A phenylalanine on one of the target's helices sits within a broad hydrophobic patch, bordered by loops and a short stretch of strand. The target is a Tyr recombinase domain-containing protein from Rhizobium, and the binder is a helical minibinder of 94 residues. All structures and outcomes here are computed, and none is measured.

Target sequence: MAVMHPDDFLAMLEALDRGTLRGLRDRAMLSLVFAGGFTGGEVVGLDAGRDQTRDGRGWIEARDRGLQVTLLDRRGLRRVEIARTASDASCPVHAVESWLSFARIARGPLFRRVTGEGRKVGSERLGEREVARLLTRLTTVAGVRMLPRPPS

Starting binder: SDREKEIEPEIVLFLFRFVGAAYNRKFYREYLRELRESGEASGAELEDAKEQIEFFQEQMDEIEEELFEFADEAGVSEERREYYREFAEYEYKQ

Here is the predicted structure of the unmutated complex.
């Protein structure tokens, strides 16, 4: 039975290259999922600020001690507070701030395609399955097993 | 199977979300205990910690329900469903 420890989460983050825009984006996505339990669709649906794009399904806003995530659904708004943690290495707020700063994102989709060997940020919102695909690759690279072996 | 490979990323995401919620619930349970033992925590600090524990408990319950609904719709094997049950039981005990 595979069991994920906090060191496994850190190992997955460490497998991402903070020297690239792709690595910064992916660290921010995983950190938000871990901190807030968001689905893949919820994460990629976030815009960087209150000015929603036409296809945005929520947004983030800076707060004194963290981030507020607002999600739009059929029944209205749902808000989740994401606290800054003491360690920058696993802090979801620090990860999002780093991503936004280096990607120079002020409006529009929070998480976008990155091309050019991790150096070019596009304008397109990520597809809903991209978070799950990223996680699957990272569990393999970090040696974390969350699924049983396939039958032979 | 091709079907199982197609759904594997979504299952991994459900499990990752569940582990995150369980880890955070455990963190705030330990934090609340420390606040109580200090004798110096305000009522607001105690209530905030309790609210975090409830939030992550509700997340665990919801994610587990969603996982099994997804598994039912996808027609996953009983062996895989038993694995998910054991996974969840372990995390609830933490």
């Amino acid at each position: 039975m595979a069991v994920m420890h906090p060191d496994d989460f850190l190992a997955m983050l460490e497998a991402l290259d903070r020297g690239t825009l792709r690595g910064l984006r992916d660290r921010a996505m995983l950190s938000l999922v871990f901190a807030g339990g968001f689905t893949g669709g919820e994460v990629v649906g976030l815009d960087a600020g209150r000015d929603q794009t036409r296809d945005g399904r929520g947004w983030i806003e800076a707060r004194d001690r963290g981030l507020q995530v607002t999600l739009l659904d059929r029944r209205g708004l749902r808000r989740v507070e994401i606290a800054r943690t003491a360690s920058d290495a696993s802090c979801p707020v620090h990860a999002v701030e780093s991503w936004l700063s280096f990607a120079r994102i002020a409006r529009g989709p929070l998480f976008r395609r990155v091309t050019g060997e991790g150096r070019k940020v596009g304008s397109e919102r990520l597809g809903e399955r991209e978070v799950a695909r990223l996680l699957t690759r990272l569990t393999t690279v970090a040696g974390v097993r969350m699924l049983p072996r396939p039958p032979s | 199977s091709d079907r199982e490979k197609e759904i594997e990323p979504e299952i991994v995401l459900f499990l990752f979300r569940f582990v995150g919620a369980a880890y955070n619930r455990k963190f705030y349970r330990e934090y609340l205990r420390e606040l109580r033992e200090s004798g110096e925590a305000s009522g607001a600090e105690l209530e905030d910690a309790k609210e975090q524990i409830e939030f992550f408990q509700e997340q665990m319950d919801e994610i587990e329900e969603e996982l099994f609904e997804f598994a039912d719709e996808a027609g996953v094997s009983e062996e895989r469903r038993e694995y998910y049950r054991e996974f969840a039981e372990y995390e609830y005990k933490q």

That phenylalanine is the target's Phe34. The binder's first helix lies across it, the second reaches the target's Val80, and the third meets residues near both ends of the target chain. Each variant is built on, and compared with, the best design so far.

E4A on the binder lowers predicted binding. Position 4, early in the first helix, has no steady target contact as either glutamate or alanine. The binder's Leu15 gains packing on the target's Leu147, so the contacts leave the decline unexplained.

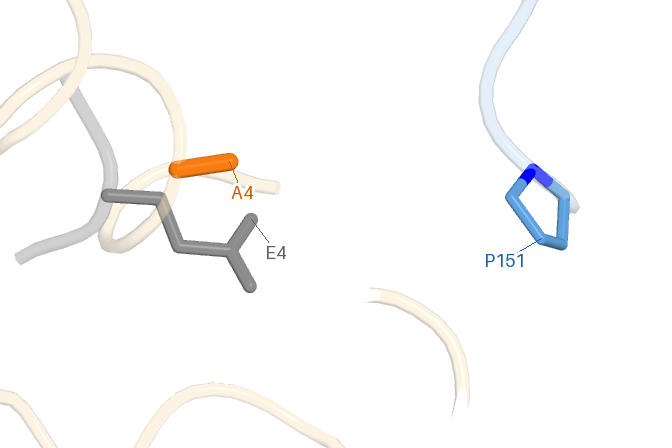
E4A near the target's Pro151, with the old side chain gray, the new one orange and target residues blue. Throughout, dashed lines are the polar contacts of just the one model drawn; a bond that most other predictions lack is treated as absent in the text.

L13F appears to impair predicted binding. Leu13, in the first helix, packs on the target's Ala132 and Leu135. Phenylalanine keeps both and adds Val33, Thr39, Gly40 and Val131. Touching more residues does not guarantee a better fit, and the rigid ring may crowd a space that suits leucine.

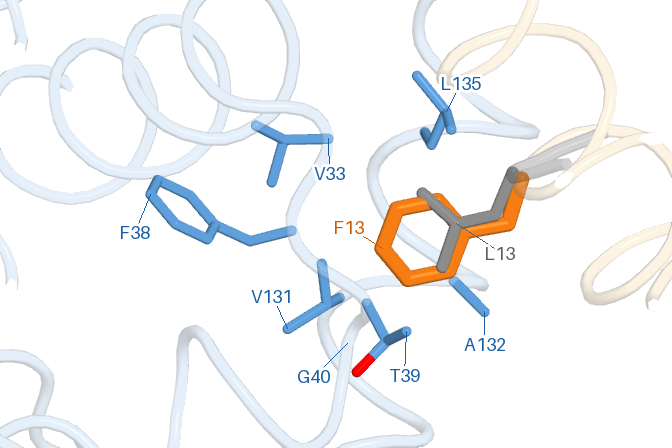
L13F with the target's Val33, Thr39, Gly40, Val131, Ala132 and Leu135.

Swapping in E6Q + Y23I is expected to leave a far weaker binder. Both lie in the first helix, where Glu6 has no steady contact and Tyr23 rests on the target's Pro6 and Phe34. The variant cannot be placed reliably on the target. Losing the aromatic ring is the likelier cause, though neither replacement is tested alone.

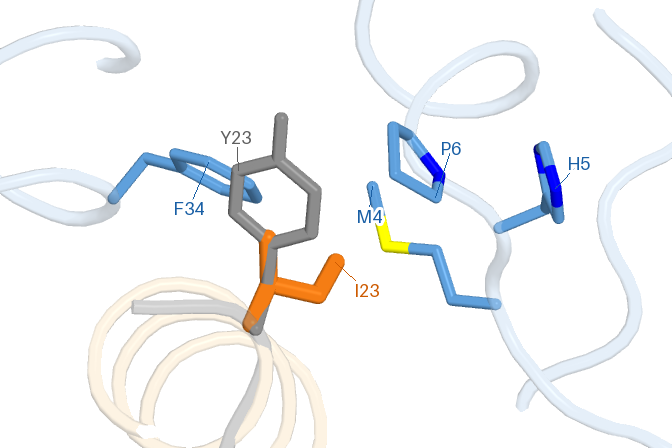
Y23I with the target's Met4, His5, Pro6 and Phe34.

The Y23E + E91D variant is predicted to bind far more weakly than the best design so far. Glu23 still reaches the target's Pro6 and Phe34, but offers a charge to nonpolar partners. In the binder's third helix, position 91 only grazes the target before and after, while Tyr83 loses its packing on the target's Met1 and Leu147. Suspicion again falls on the missing ring at 23, without proof.

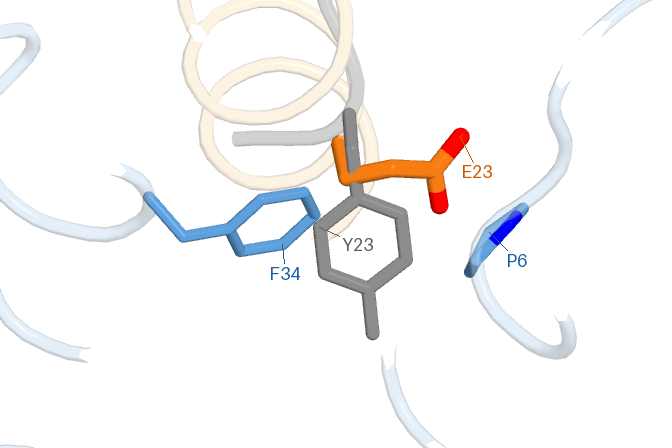
Y23E with the target's Pro6 and Phe34.

With V12P + Y83E in place, the binder underperforms in the prediction. At position 12, proline keeps valine's contact with the target's Leu135, loses Leu147 and may distort the first helix. Tyr83 packs on the target's Met1, Met146, Leu147 and Pro148 and hydrogen-bonds to the Met146 backbone, whereas glutamate only brushes Leu147 and Pro148. Either replacement could be responsible.

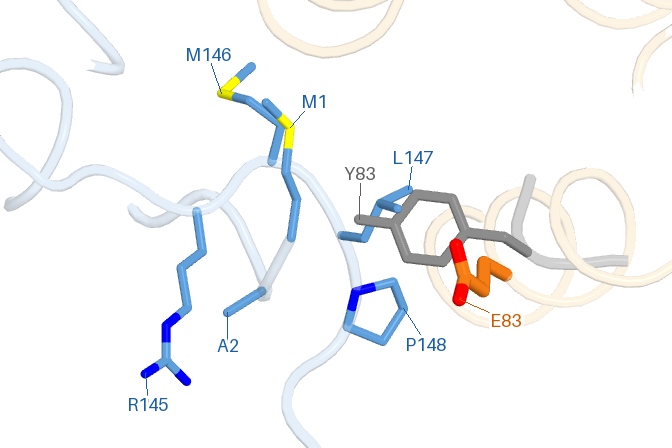
Y83E with the target's Met1, Met146, Leu147 and Pro148.

The predicted interface for G20I is far worse. Gly20, in the first helix, lightly touches the target's Phe34, and with isoleucine no reliable complex emerges. The absence of a side chain probably lets the helix approach closely, and a branched one would hold it away.

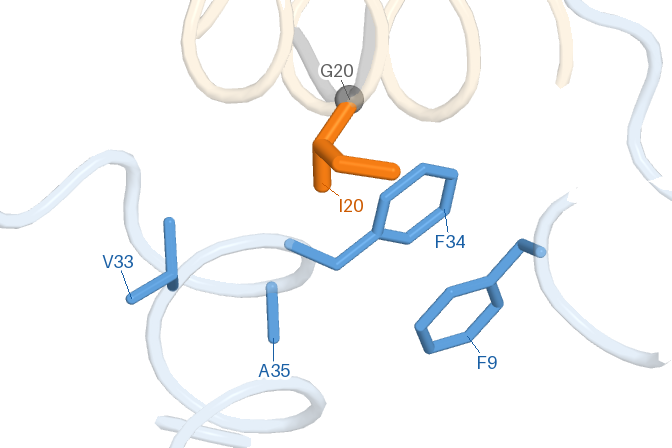
G20I, laid onto the earlier design's pose, with the target's Phe9, Val33, Phe34 and Ala35.

V19I + F55W on the binder sends predicted binding sharply down. Ile19, in the first helix, packs on the target's Met4 just as valine does. Trp55, in the second, keeps phenylalanine's contact with the target's Val80 and adds Arg78. Both side chains are larger, so crowding is possible, but the contacts do not account for so large a drop.

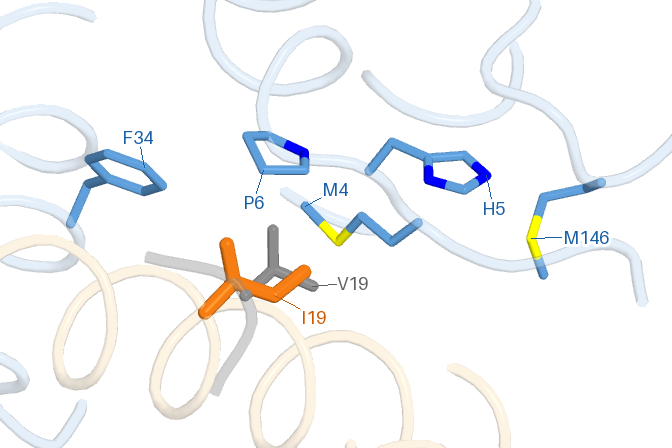
V19I with the target's Met4, His5, Pro6, Phe34 and Met146.

F16L appears to impair modelled binding severely. Phe16 projects from the first helix into a cluster formed by the target's Met4, Phe9, Val33, Phe34 and Leu135. With leucine, the binding arrangement becomes uncertain. Hydrophobicity alone seems insufficient here, as the pocket probably needs the ring's size and flat shape.

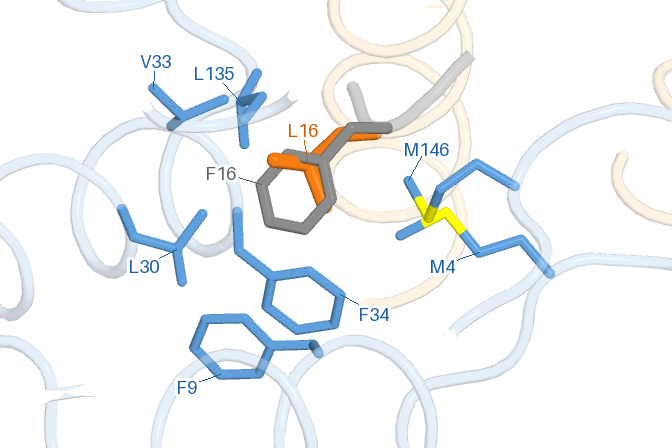
F16L with the target's Met4, Phe9, Val33, Phe34 and Leu135.

Swapping in V12L gives a stronger predicted binder, and the replacement is carried forward. Leu12 keeps valine's packing on the target's Leu135 and trades Leu147 for Thr139. The binder's Leu15 picks up Leu147, while Tyr83 gains packing and a backbone hydrogen bond at the target's Arg149. Leucine's longer reach may fill this edge of the patch better, and it also favors helices more than valine does.

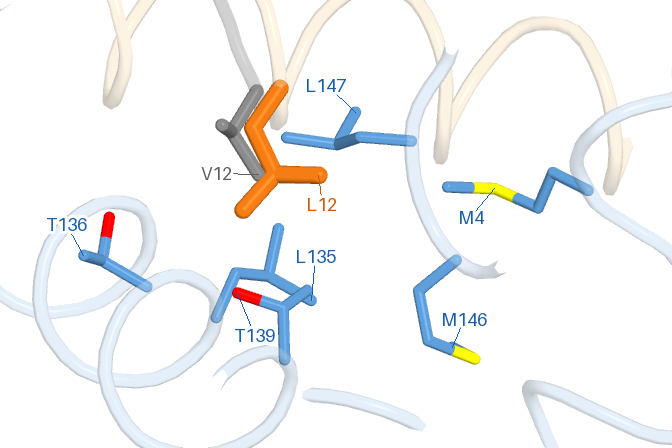
V12L with the target's Leu135, Thr136, Thr139, Met146 and Leu147.

The D48Y + Q52R variant is predicted to bind more strongly and becomes the best design so far, with both replacements kept. Neither original residue, in the second helix, contacts the target steadily. Tyr48 now packs on and hydrogen-bonds to the target's Glu81, and Arg52 bonds to that residue's backbone. Longer hydrogen-bond donors and a more positive charge plausibly suit this acidic strand position, though the credit cannot be divided. Elsewhere, the binder's Tyr90 gains the target's Met1, and Tyr83 loses its bond to Arg149.

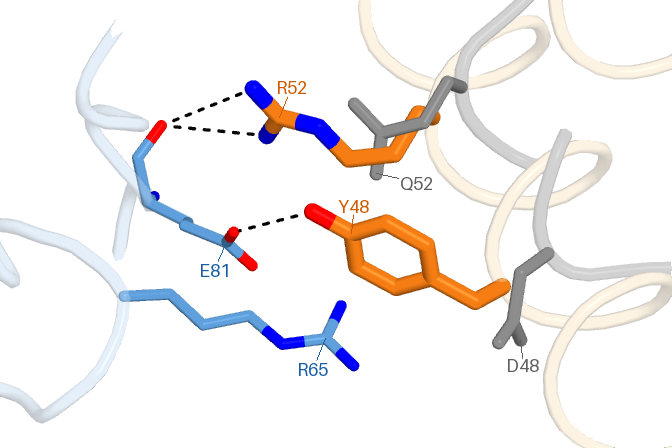
D48Y + Q52R with the target's Arg65 and Glu81.

With R52M + Y83E in place, predicted binding falls short of the best design so far. Methionine cannot donate arginine's hydrogen bond and makes no steady contact, and Tyr48 loses its bond to the target's Glu81 too. Tyr83, which by now bonds to the target's Ala2 backbone and packs on Pro148, gives way to a glutamate that hardly reaches the surface. The binder's Phe87 takes up Pro148, so the losses at Glu81 may matter more.

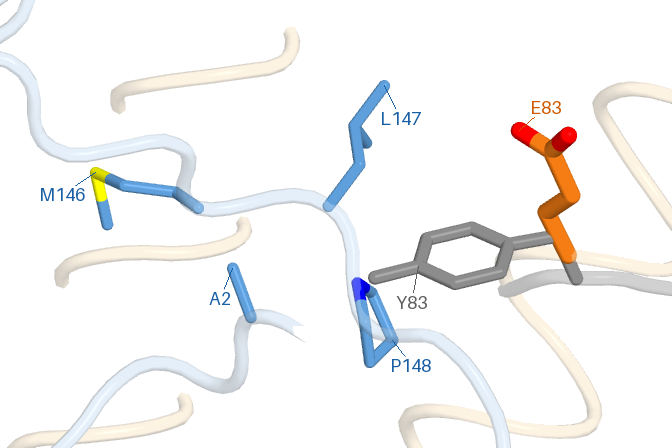
Y83E with the target's Ala2, Met146, Leu147 and Pro148.

The modelled interface for N24F is much poorer. Asn24, in the first helix, hydrogen-bonds to the backbone of the target's Phe34, and the variant has no dependable placement. A phenyl ring cannot make that bond and may be too bulky for the spot.

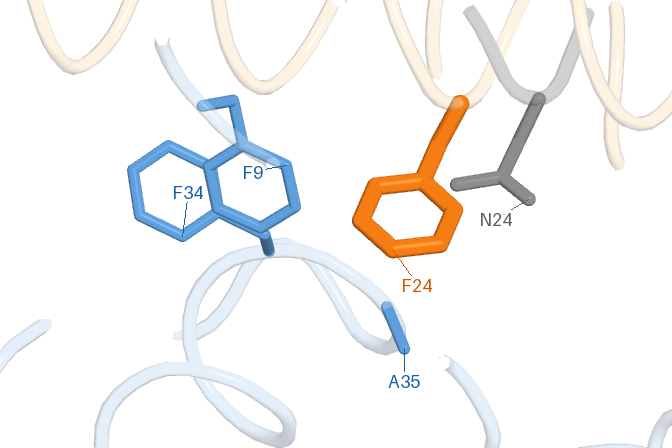
N24F with the target's Phe9, Phe34 and Ala35.

N24F + Y83E on the binder brings predicted binding far down. Phe24 packs on the target's Phe9, Phe34 and Ala35, but the backbone bond is gone and the binder shifts position. Glu83 only skims the target's Pro148, which the binder's Phe87 picks up, and Tyr48 loses its bond to Glu81. N24F alone causes a large drop, so it probably suffices to explain this one.

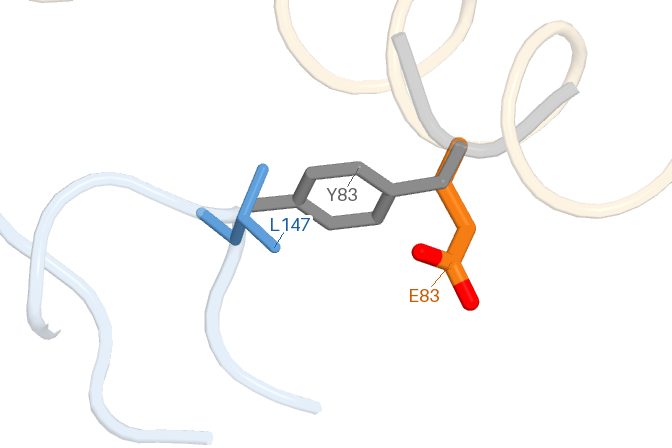
Y83E near the target's Leu147, with the old binder laid onto the new pose.

L12F + F16L appears to impair predicted binding heavily. In the best design so far, Leu12 packs on the target's Thr136 and Met146, and the pocket around Phe16 also includes the target's Met12, Leu30 and Met146. The variant yields no trustworthy complex. A ring one turn along the helix does not rescue F16L, and the effect of L12F alone remains unknown.

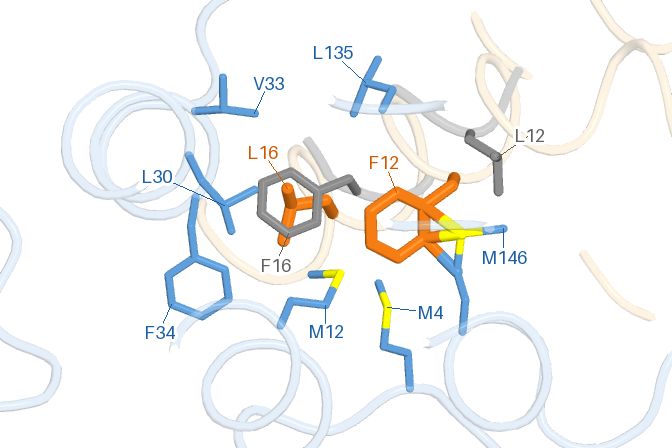
L12F + F16L with the target's Met4, Met12, Leu30, Val33, Phe34, Leu135 and Met146.

Swapping in E40K + Y83E should leave about an equally good binder in the prediction, and neither is kept. Position 40, in a binder loop, has no steady target contact with either charge. Glu83 gives up the bond to the target's Ala2 and most contact with Pro148, and the binder's Tyr90 loses Met1. Unless Lys40 compensates indirectly, Tyr83 is dispensable in this design, which points to R52M as the costly half of R52M + Y83E.

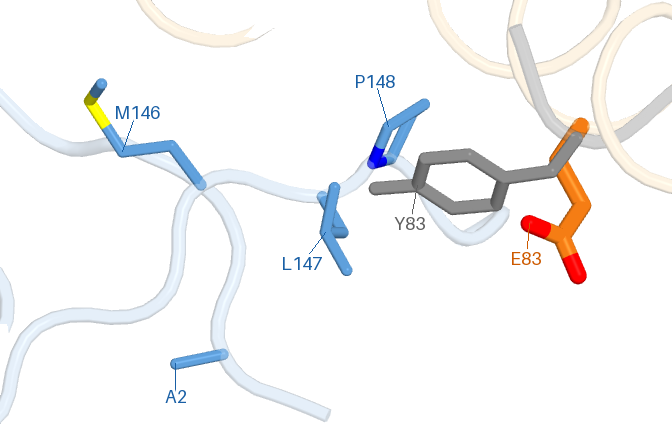
Y83E with the target's Ala2, Met146, Leu147 and Pro148.

The P9N variant is predicted to bind about as strongly as the best design so far and is not adopted. Asn9, in the first helix, keeps proline's packing on the target's Ala132 and adds a hydrogen bond to Thr136. The binder's Glu6 also forms a salt bridge with the target's Arg133, but Phe16 loses Leu30 and Tyr90 loses Met1. The polar gains may be offset by that lost packing or by competition from water.

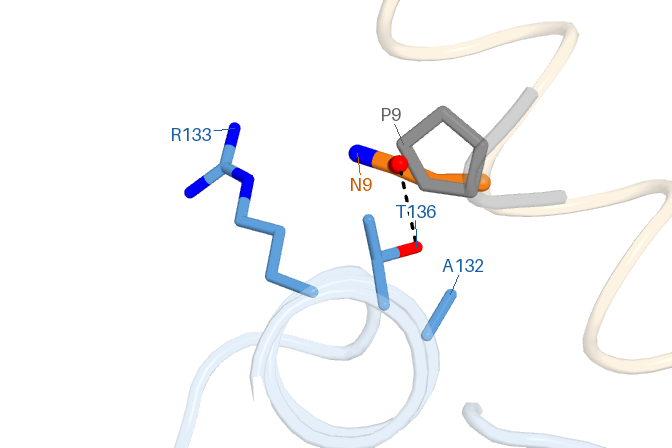
P9N with the target's Ala132, Arg133 and Thr136.

The best design overall carries V12L + D48Y + Q52R. Its predicted binding is far better than that of the start, and its interface is modelled with confidence.

Final binder: SDREKEIEPEILLFLFRFVGAAYNRKFYREYLRELRESGEASGAELEYAKERIEFFQEQMDEIEEELFEFADEAGVSEERREYYREFAEYEYKQ

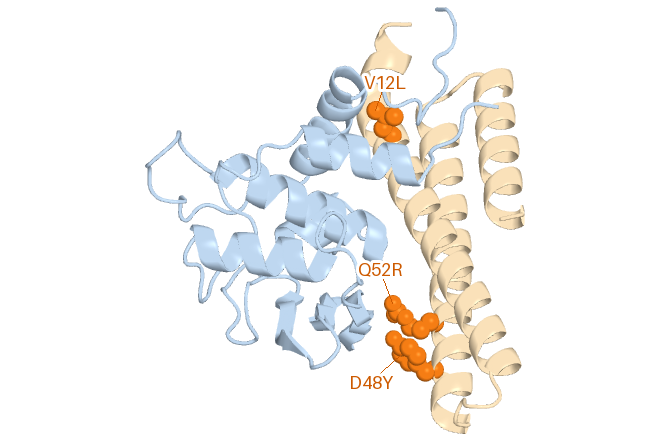
The final complex, with the target pale blue, the binder pale orange and side chains that differ from the start as orange spheres.

The predictions favor a closely fitted first helix. It needs the ring of Phe16 in the target's hydrophobic pocket, glycine at 20 beside the target's Phe34, and Asn24 bonding to that residue's backbone. Leucine is preferred at both 12 and 13, and an aromatic at 23 probably suits the target's Pro6 and Phe34. The binder's Arg17 bonds to the backbone of the target's Gly37 and Phe38, though its importance is untested.

On the second helix, the predictions favor Tyr48 and Arg52 together as hydrogen-bond donors to the target's Glu81, alongside an untested salt bridge from the binder's Glu45 to the target's Arg65. Binder positions 9, 40 and 83 look more tolerant. The replacements to avoid are those that shrink position 16, put bulk at 13, 20 or 24, or enlarge 19 and 55 together, even where they add contacts.